# Shaping a minibinder for a plasmid-maintenance system killer protein

A lone cysteine sits on a strand of the target, the plasmid-maintenance system killer protein of Ligilactobacillus salivarius. A script mutates a 91-residue helical minibinder against this protein, making each candidate from the best design so far. All structures and binding outcomes here are computed predictions, and none comes from an experiment.

Target sequence: MELTFADKNTEMIYKKKFSKKIPHQIQKTAYKKLALLDEADSVGDLKAIPSNRLEFLKGSMKGGKKNKYSIRVNKQYRILFEYIADMFCNVELVDYHI

Starting binder: SFFRESVTRELREVVREVREKFGSDSEIHEIVARFLRANNPPDMEPEILEIMRVLQKMKKGKKGGISPAEIKEMLRELKKVYKAMQRARRN

Backbone model:
């Protein structure tokens, strides 16, 4: 699937460039999840992997996260993205605790 | 830059074509109007994504009088421009 990124830190992780803003262990796991986005042909492919804990976030999320999907990186971090016209858009690694 | 100016010109062309072909839809009309009022088209990525969402919904809904093939072609052009906007913003 074609990807676009919401920020440079997420893009750096996707390109295997070290980001000092994110713990190294998280970057390794996040890269694996980003590679799944790259390989997926639909949201259904992501849903088929239970560890992703795929969720569709309705418009109640603060920060304008309307029409976003979430997959799990760990207890604290998730990857958010929009699915539009067969692209994963505005892909973003977020700190999703509480 | 030359690349950013070229993307801006192409983006306006594509959005005018969206208006011409799909502007009878009220959602499309409103989004296009917001886009064409803007002074800085590269900041209008949300509007481009919104247009794509509406067109995709129209294609799936098989709305009468609108060709799915024409929608598919327009989505292809919008994707091309959207990706160019992403590169232009980062560079």
């Amino acid at each position: 699937m074609e990807l676009t990124f919401a920020d440079k830190n997420t893009e750096m992780i996707y390109k295997k460039k070290f980001s000092k803003k994110i713990p190294h262990q998280i970057q390794k796991t996040a890269y694996k999840k980003l590679a799944l986005l790259d390989e997926a042909d639909s949201v259904g492919d992501l849903k088929a992997i239970p560890s992703n804990r795929l969720e569709f976030l309705k418009g109640s999320m603060k920060g304008g996260k309307k029409n976003k999907y979430s997959i799990r990186v760990n207890k604290q971090y998730r990857i958010l993205f929009e699915y539009i016209a067969d692209m994963f858009c505005n892909v973003e690694l977020v700190d999703y605790h509480i | 830059s030359f690349f950013r100016e070229s993307v801006t010109r192409e983006l306006r062309e594509v959005v005018r074509e969206v208006r011409e072909k799909f502007g009878s839809d009220s959602e499309i009309h409103e989004i296009v109007a917001r886009f064409l009022r803007a002074n800085n088209p590269p900041d209008m990525e949300p509007e481009i994504l919104e247009i794509m969402r509406v067109l995709q919904k129209m294609k799936k809904g098989k709305k009468g009088g609108i060709s799915p093939a024409e929608i598919k072609e327009m989505l292809r052009e919008l994707k091309k421009v959207y990706k160019a906007m992403q590169r232009a913003r980062r560079n």

## Along helices 3 and 4

What is the predicted consequence of K79W for target engagement? The starting binder has no reliable placement on the target, so the contacts of its helix 4 residue Lys79 are unknown.

Prediction: Probably weaker engagement. The tryptophan candidate cannot be placed reliably either, so no contact explains the decline.

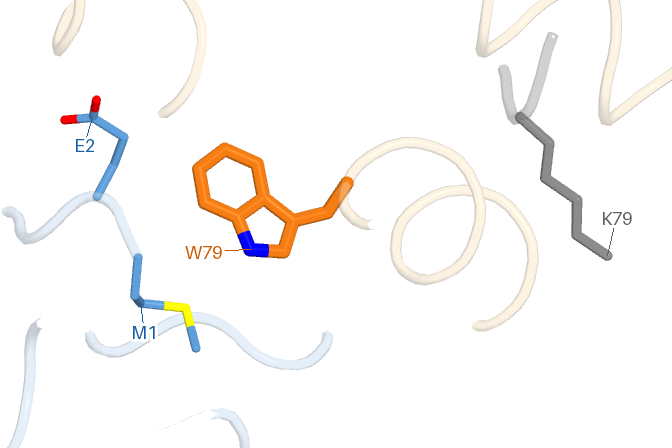
K79W near target Met1 and Glu2, with the old binder laid onto the new pose, the old side chain gray, the new one orange and target residues blue. In every panel, a dashed line is a polar contact in that particular model; the discussion ignores those that don't recur across predictions.

Do Y82L, Q86A and R90N together enhance binding? All three lie in helix 4, with no established partners.

Prediction: No, they reduce predicted binding. The binder's position remains uncertain, and so does the cause.

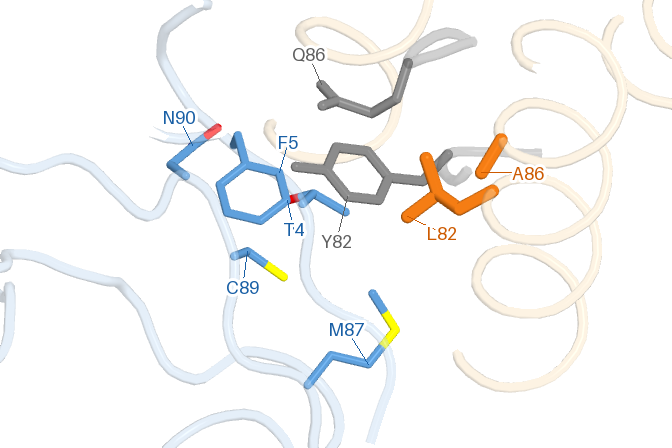
Y82L and Q86A with target Thr4, Phe5, Met87, Cys89 and Asn90.

Hypothetically, would R53A make binding worse or better? It trims a helix 3 arginine whose contacts are unresolved.

Prediction: Worse. No dependable complex emerges to show why, and the starting sequence stays in place.

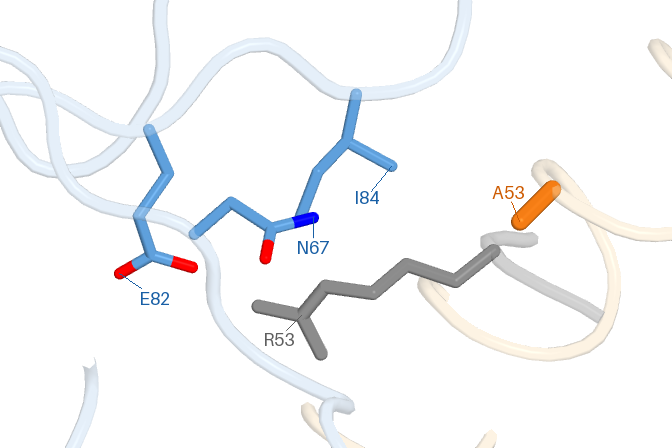
R53A with target Asn67, Glu82 and Ile84.

What should Q86Y do to target engagement? The binder's Gln86, in helix 4, has no known partner.

Prediction: Probably strengthen it. The binder now takes a defined position, with its Tyr86 resting against target Thr4 and hydrogen bonding to the backbone of target Phe5. A broad, rigid ring with a polar tip plausibly suits this strand. Q86Y is carried forward.

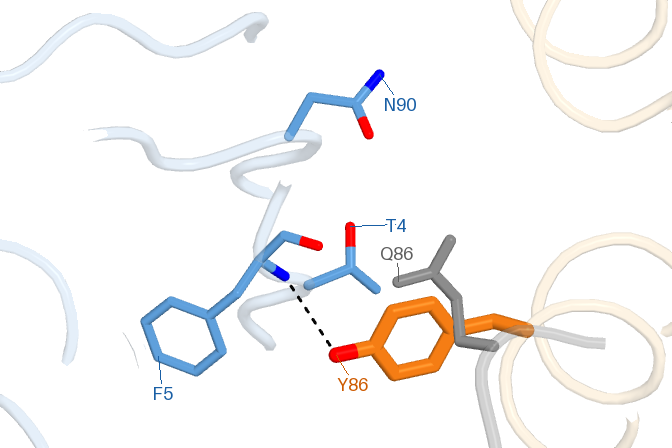
Q86Y with target Thr4, Phe5 and Asn90.

## Across the target's strands and loops

Do E20G, N39T and P46Q enhance binding? The original residues, in helix 1, a loop and helix 3 respectively, make no lasting contact with the target.

Prediction: Yes, modelled binding improves, and all three are kept. Only the binder's Gln46 gains a partner, hydrogen bonding to target Asn90. Proline's side chain cannot do this, which may explain the gain, though the mutation is not tested alone.

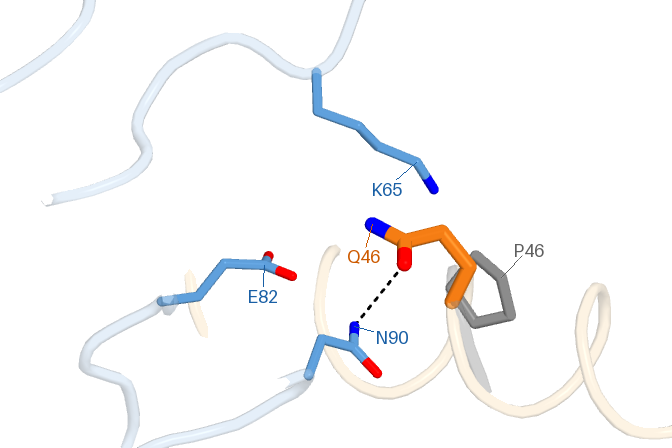
P46Q with target Lys65, Glu82 and Asn90.

Would L49I, Y86H and R90V make binding worse or better? The binder's Leu49, in helix 3, nestles against target Ile84 and Cys89. Its Tyr86 meets target Thr4 and Phe5, and its Arg90 forms a salt bridge with target Glu11.

Prediction: Far worse. The candidate loses its defined position. Valine cannot form a salt bridge, histidine has a smaller ring and isoleucine branches closer to the backbone, so any of the three could contribute.

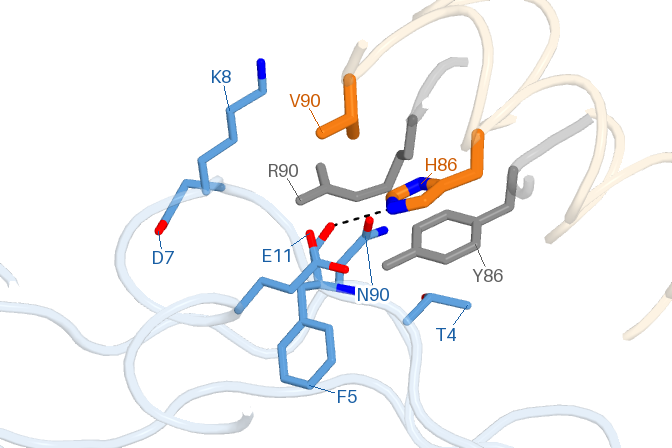
Y86H and R90V with target Thr4, Phe5, Lys8 and Glu11.

How are Q56E, E77R and A88I expected to affect engagement? The binder's Gln56, in helix 3, hydrogen bonds to the backbone of target Ala85, while the two helix 4 residues have no regular partners.

Prediction: Probably stronger engagement, and all three are retained. The binder's Glu56 preserves the hydrogen bond, and the other two remain free of the target. Its Glu50 now lies near target Glu82, a normally unfavorable pairing of like charges. These contacts do not explain the improvement.

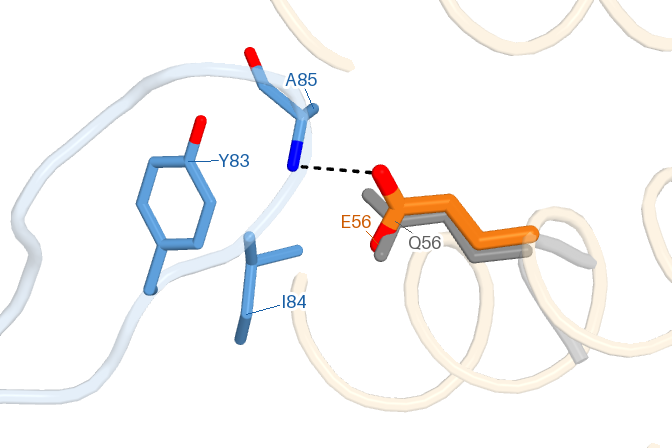
Q56E with target Tyr83, Ile84 and Ala85.

Does the candidate with E56V, Y86Q and R90K enhance binding? The binder's Glu56 bonds to target Ala85, its Tyr86 meets target Thr4 and Phe5, and its Arg90 reaches target Lys8 and Glu11.

Prediction: No, computed binding drops sharply. The binder's Val56 and Gln86 still touch target Ala85 and Thr4 respectively, but both backbone hydrogen bonds vanish, and its Lys90 holds no partner. Neighboring contacts shift too, breaking a salt bridge between binder Lys79 and target Glu2. Losing these polar links together is the likely cost.

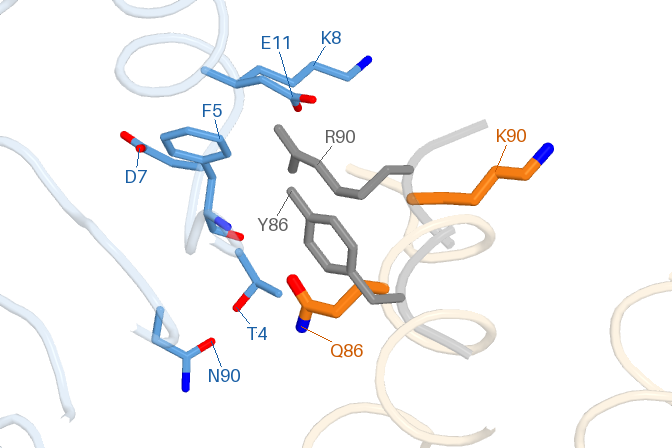
Y86Q and R90K with target Thr4, Phe5, Lys8 and Glu11.

Would R16A, E45M and K83L leave this binder worse or better at binding? Its Arg16 (helix 1) and Glu45 (helix 3) lack stable contacts, whereas its Lys83 (helix 4) forms a salt bridge with target Glu2 and leans on target Met87.

Prediction: Better, so all three join the best design so far. Binder Leu83 lies against both target residues, and binder Met52 also reaches target Met87. Positions 79 and 83 both lose their salt bridges to target Glu2. Hydrophobic packing around the methionine may outweigh that loss, although no mutation is isolated.

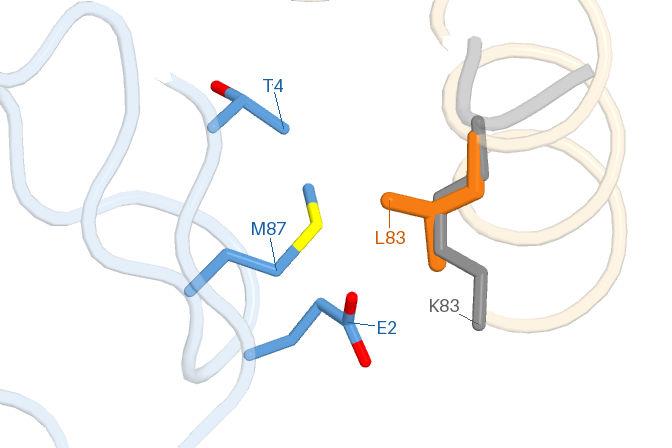
K83L with target Glu2, Thr4 and Met87.

What would L49E, E56Y and Y86Q do to engagement? The outgoing leucine touches target Ile84 and Cys89, the glutamate bonds to target Ala85, and the tyrosine meets target Thr4 and Phe5.

Prediction: Probably weaken it greatly. No reliable binding arrangement survives. A charge facing a hydrophobic patch is one plausible cause, alongside added bulk at position 56 and the missing ring at 86.

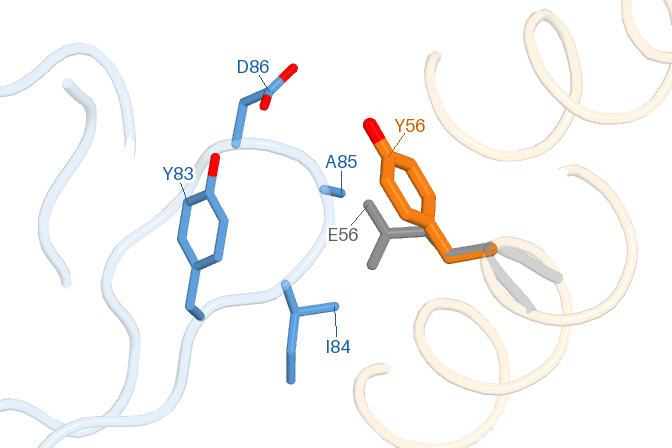
E56Y, laid onto the earlier design's pose, with target Tyr83, Ile84, Ala85 and Asp86.

## The rim and the scaffold behind it

Do E30R in helix 2 and E73S and M74L in helix 4 enhance binding? None of the original residues consistently touches the target.

Prediction: No, predicted binding is essentially unaltered. The replacements find no partners either, which probably explains why. They are not kept.

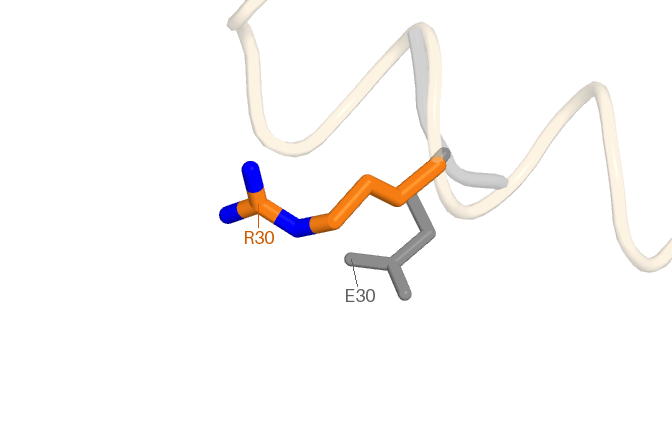
E30R, with no target residue near enough to draw.

Hypothetically, would L75I worsen binding or improve it? The binder's Leu75, in helix 4, has no persistent target contact.

Prediction: Neither, to any clear degree. The isoleucine just grazes target Ala85, while binder Met52 loses touch with target Met87. These changes may be minor or may cancel, and the leucine stays.

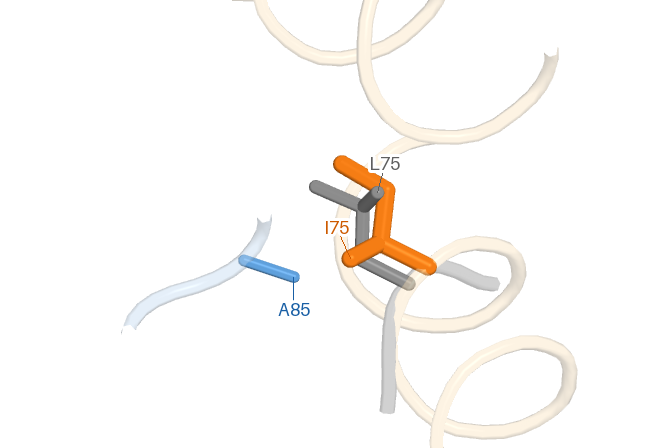
L75I with target Ala85.

What follows for engagement from E17D, M58I and I66V? The original residues lie in helix 1, helix 3 and a loop, none in regular contact with the target.

Prediction: Probably no real change. These conservative replacements also stay outside the interface, where they seem to be tolerated. They are not carried forward.

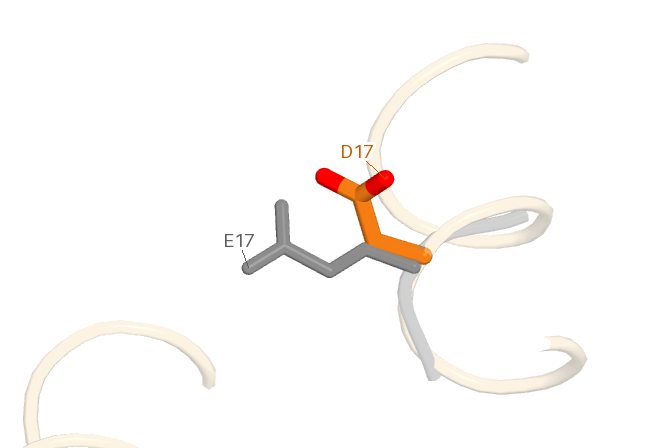
E17D, with no target residue within drawing range.

## The face formed by helices 3 and 4

Do E50K, R53Q and Y86K enhance binding? The binder's Glu50 sits near target Glu82. Its Arg53 forms a salt bridge with that glutamate and lies against target Asn67 and Ile84, while its Tyr86 meets target Thr4 and Phe5.

Prediction: No, they greatly reduce modelled binding. The like-charge pairing disappears, but binder Lys50 finds no partner and binder Gln53 touches only target Ile84. Also lost are binder Gln46's bond to target Glu82 and binder Tyr82's packing against target Cys89. The lysine at 86 keeps the tyrosine's contacts, which makes losing the arginine a likely contributor, though the effects cannot be separated.

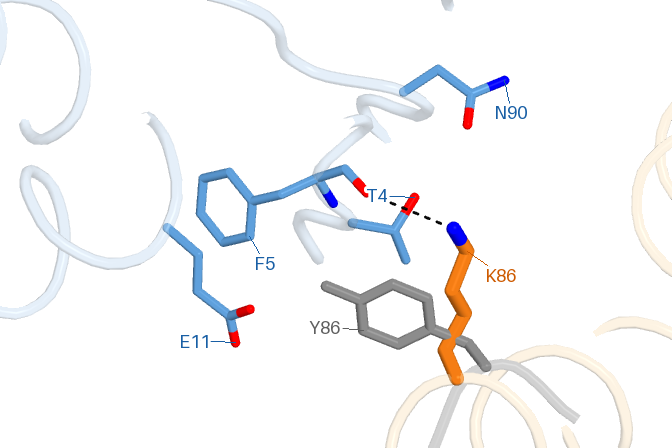
Y86K with target Thr4, Phe5, Glu11 and Asn90.

Would R53Q, Y82D and L83F make binding worse or better? The binder's Arg53 spans target Asn67, Glu82 and Ile84. Its Tyr82 hydrogen bonds to target Thr4 and covers that residue and target Met87 and Cys89, while its Leu83 touches target Glu2 and Met87.

Prediction: Much worse. The binder can no longer be placed with confidence. A short, charged aspartate probably suits the nonpolar surface poorly, but the other two mutations may share the blame.

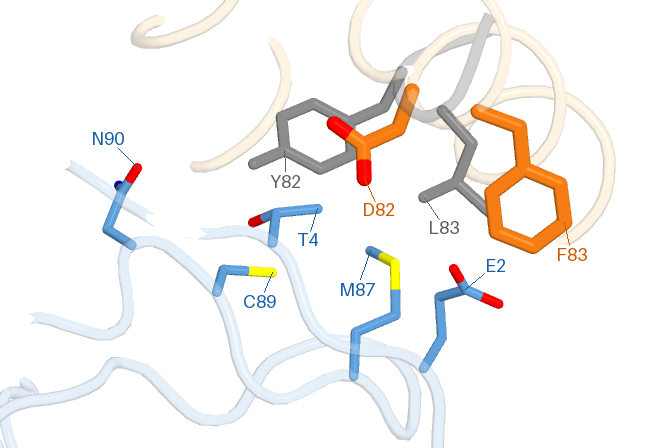
Y82D and L83F, laid onto the earlier design's pose, with target Glu2, Thr4, Met87 and Cys89.

What consequence do L49R, E50K and R89I have for engagement? The binder's Leu49 rests on target Ile84 and Cys89, its Glu50 neighbors target Glu82, and its Arg89, in helix 4, only brushes target Phe5.

Prediction: Probably far weaker engagement, with no well-defined complex. Candidates with either charge at position 49 fare badly, suggesting a need for a nonpolar side chain, although both carry other mutations.

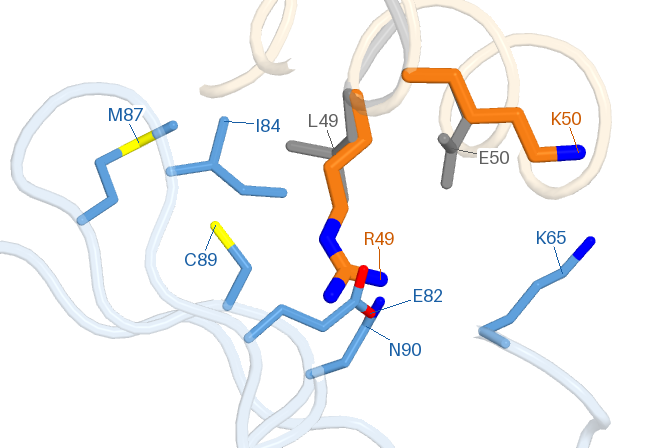
L49R and E50K, laid onto the earlier design's pose, with target Glu82, Ile84, Met87 and Cys89.

## The whole interface

The best design overall carries R16A, E20G, N39T, E45M, P46Q, Q56E, E77R, K83L, Q86Y and A88I. It is predicted to bind far better than the start, through a confidently modelled interface.

Final binder: SFFRESVTRELREVVAEVRGKFGSDSEIHEIVARFLRATNPPDMMQEILEIMRVLEKMKKGKKGGISPAEIKEMLRRLKKVYLAMYRIRRN

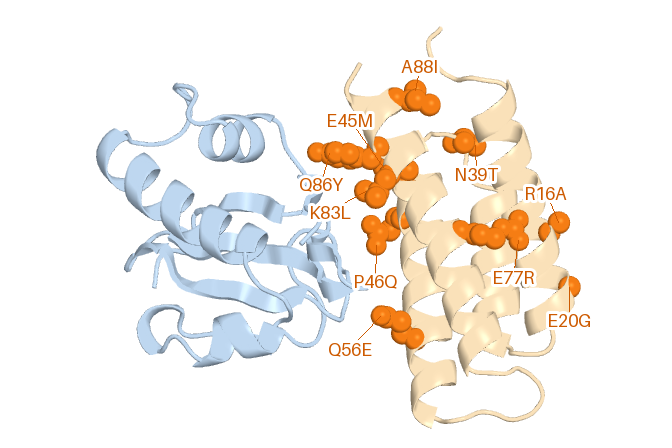
The final complex, with the target pale blue, the binder pale orange and side chains that differ from the start as orange spheres.

The predictions favor a hydrophobic center presented by binder helices 3 and 4. The binder's Leu49 covers target Ile84 and Cys89, while its Met52, Tyr82 and Leu83 gather around target Met87. Tyrosine at position 86, against target Thr4 and Phe5, is the only gain traced to a single mutation.

Around that center, the predictions favor polar side chains: arginines at binder positions 53 and 90 for target Glu82 and Glu11, glutamine at 46 for target Glu82 and Asn90, and hydrogen-bonding residues at 56 and 79 for the backbone of target Ala85.

They argue against charge at binder positions 49 and 82, giving up the tyrosine at 86, and shortening either arginine, although most of that evidence comes from combined mutations.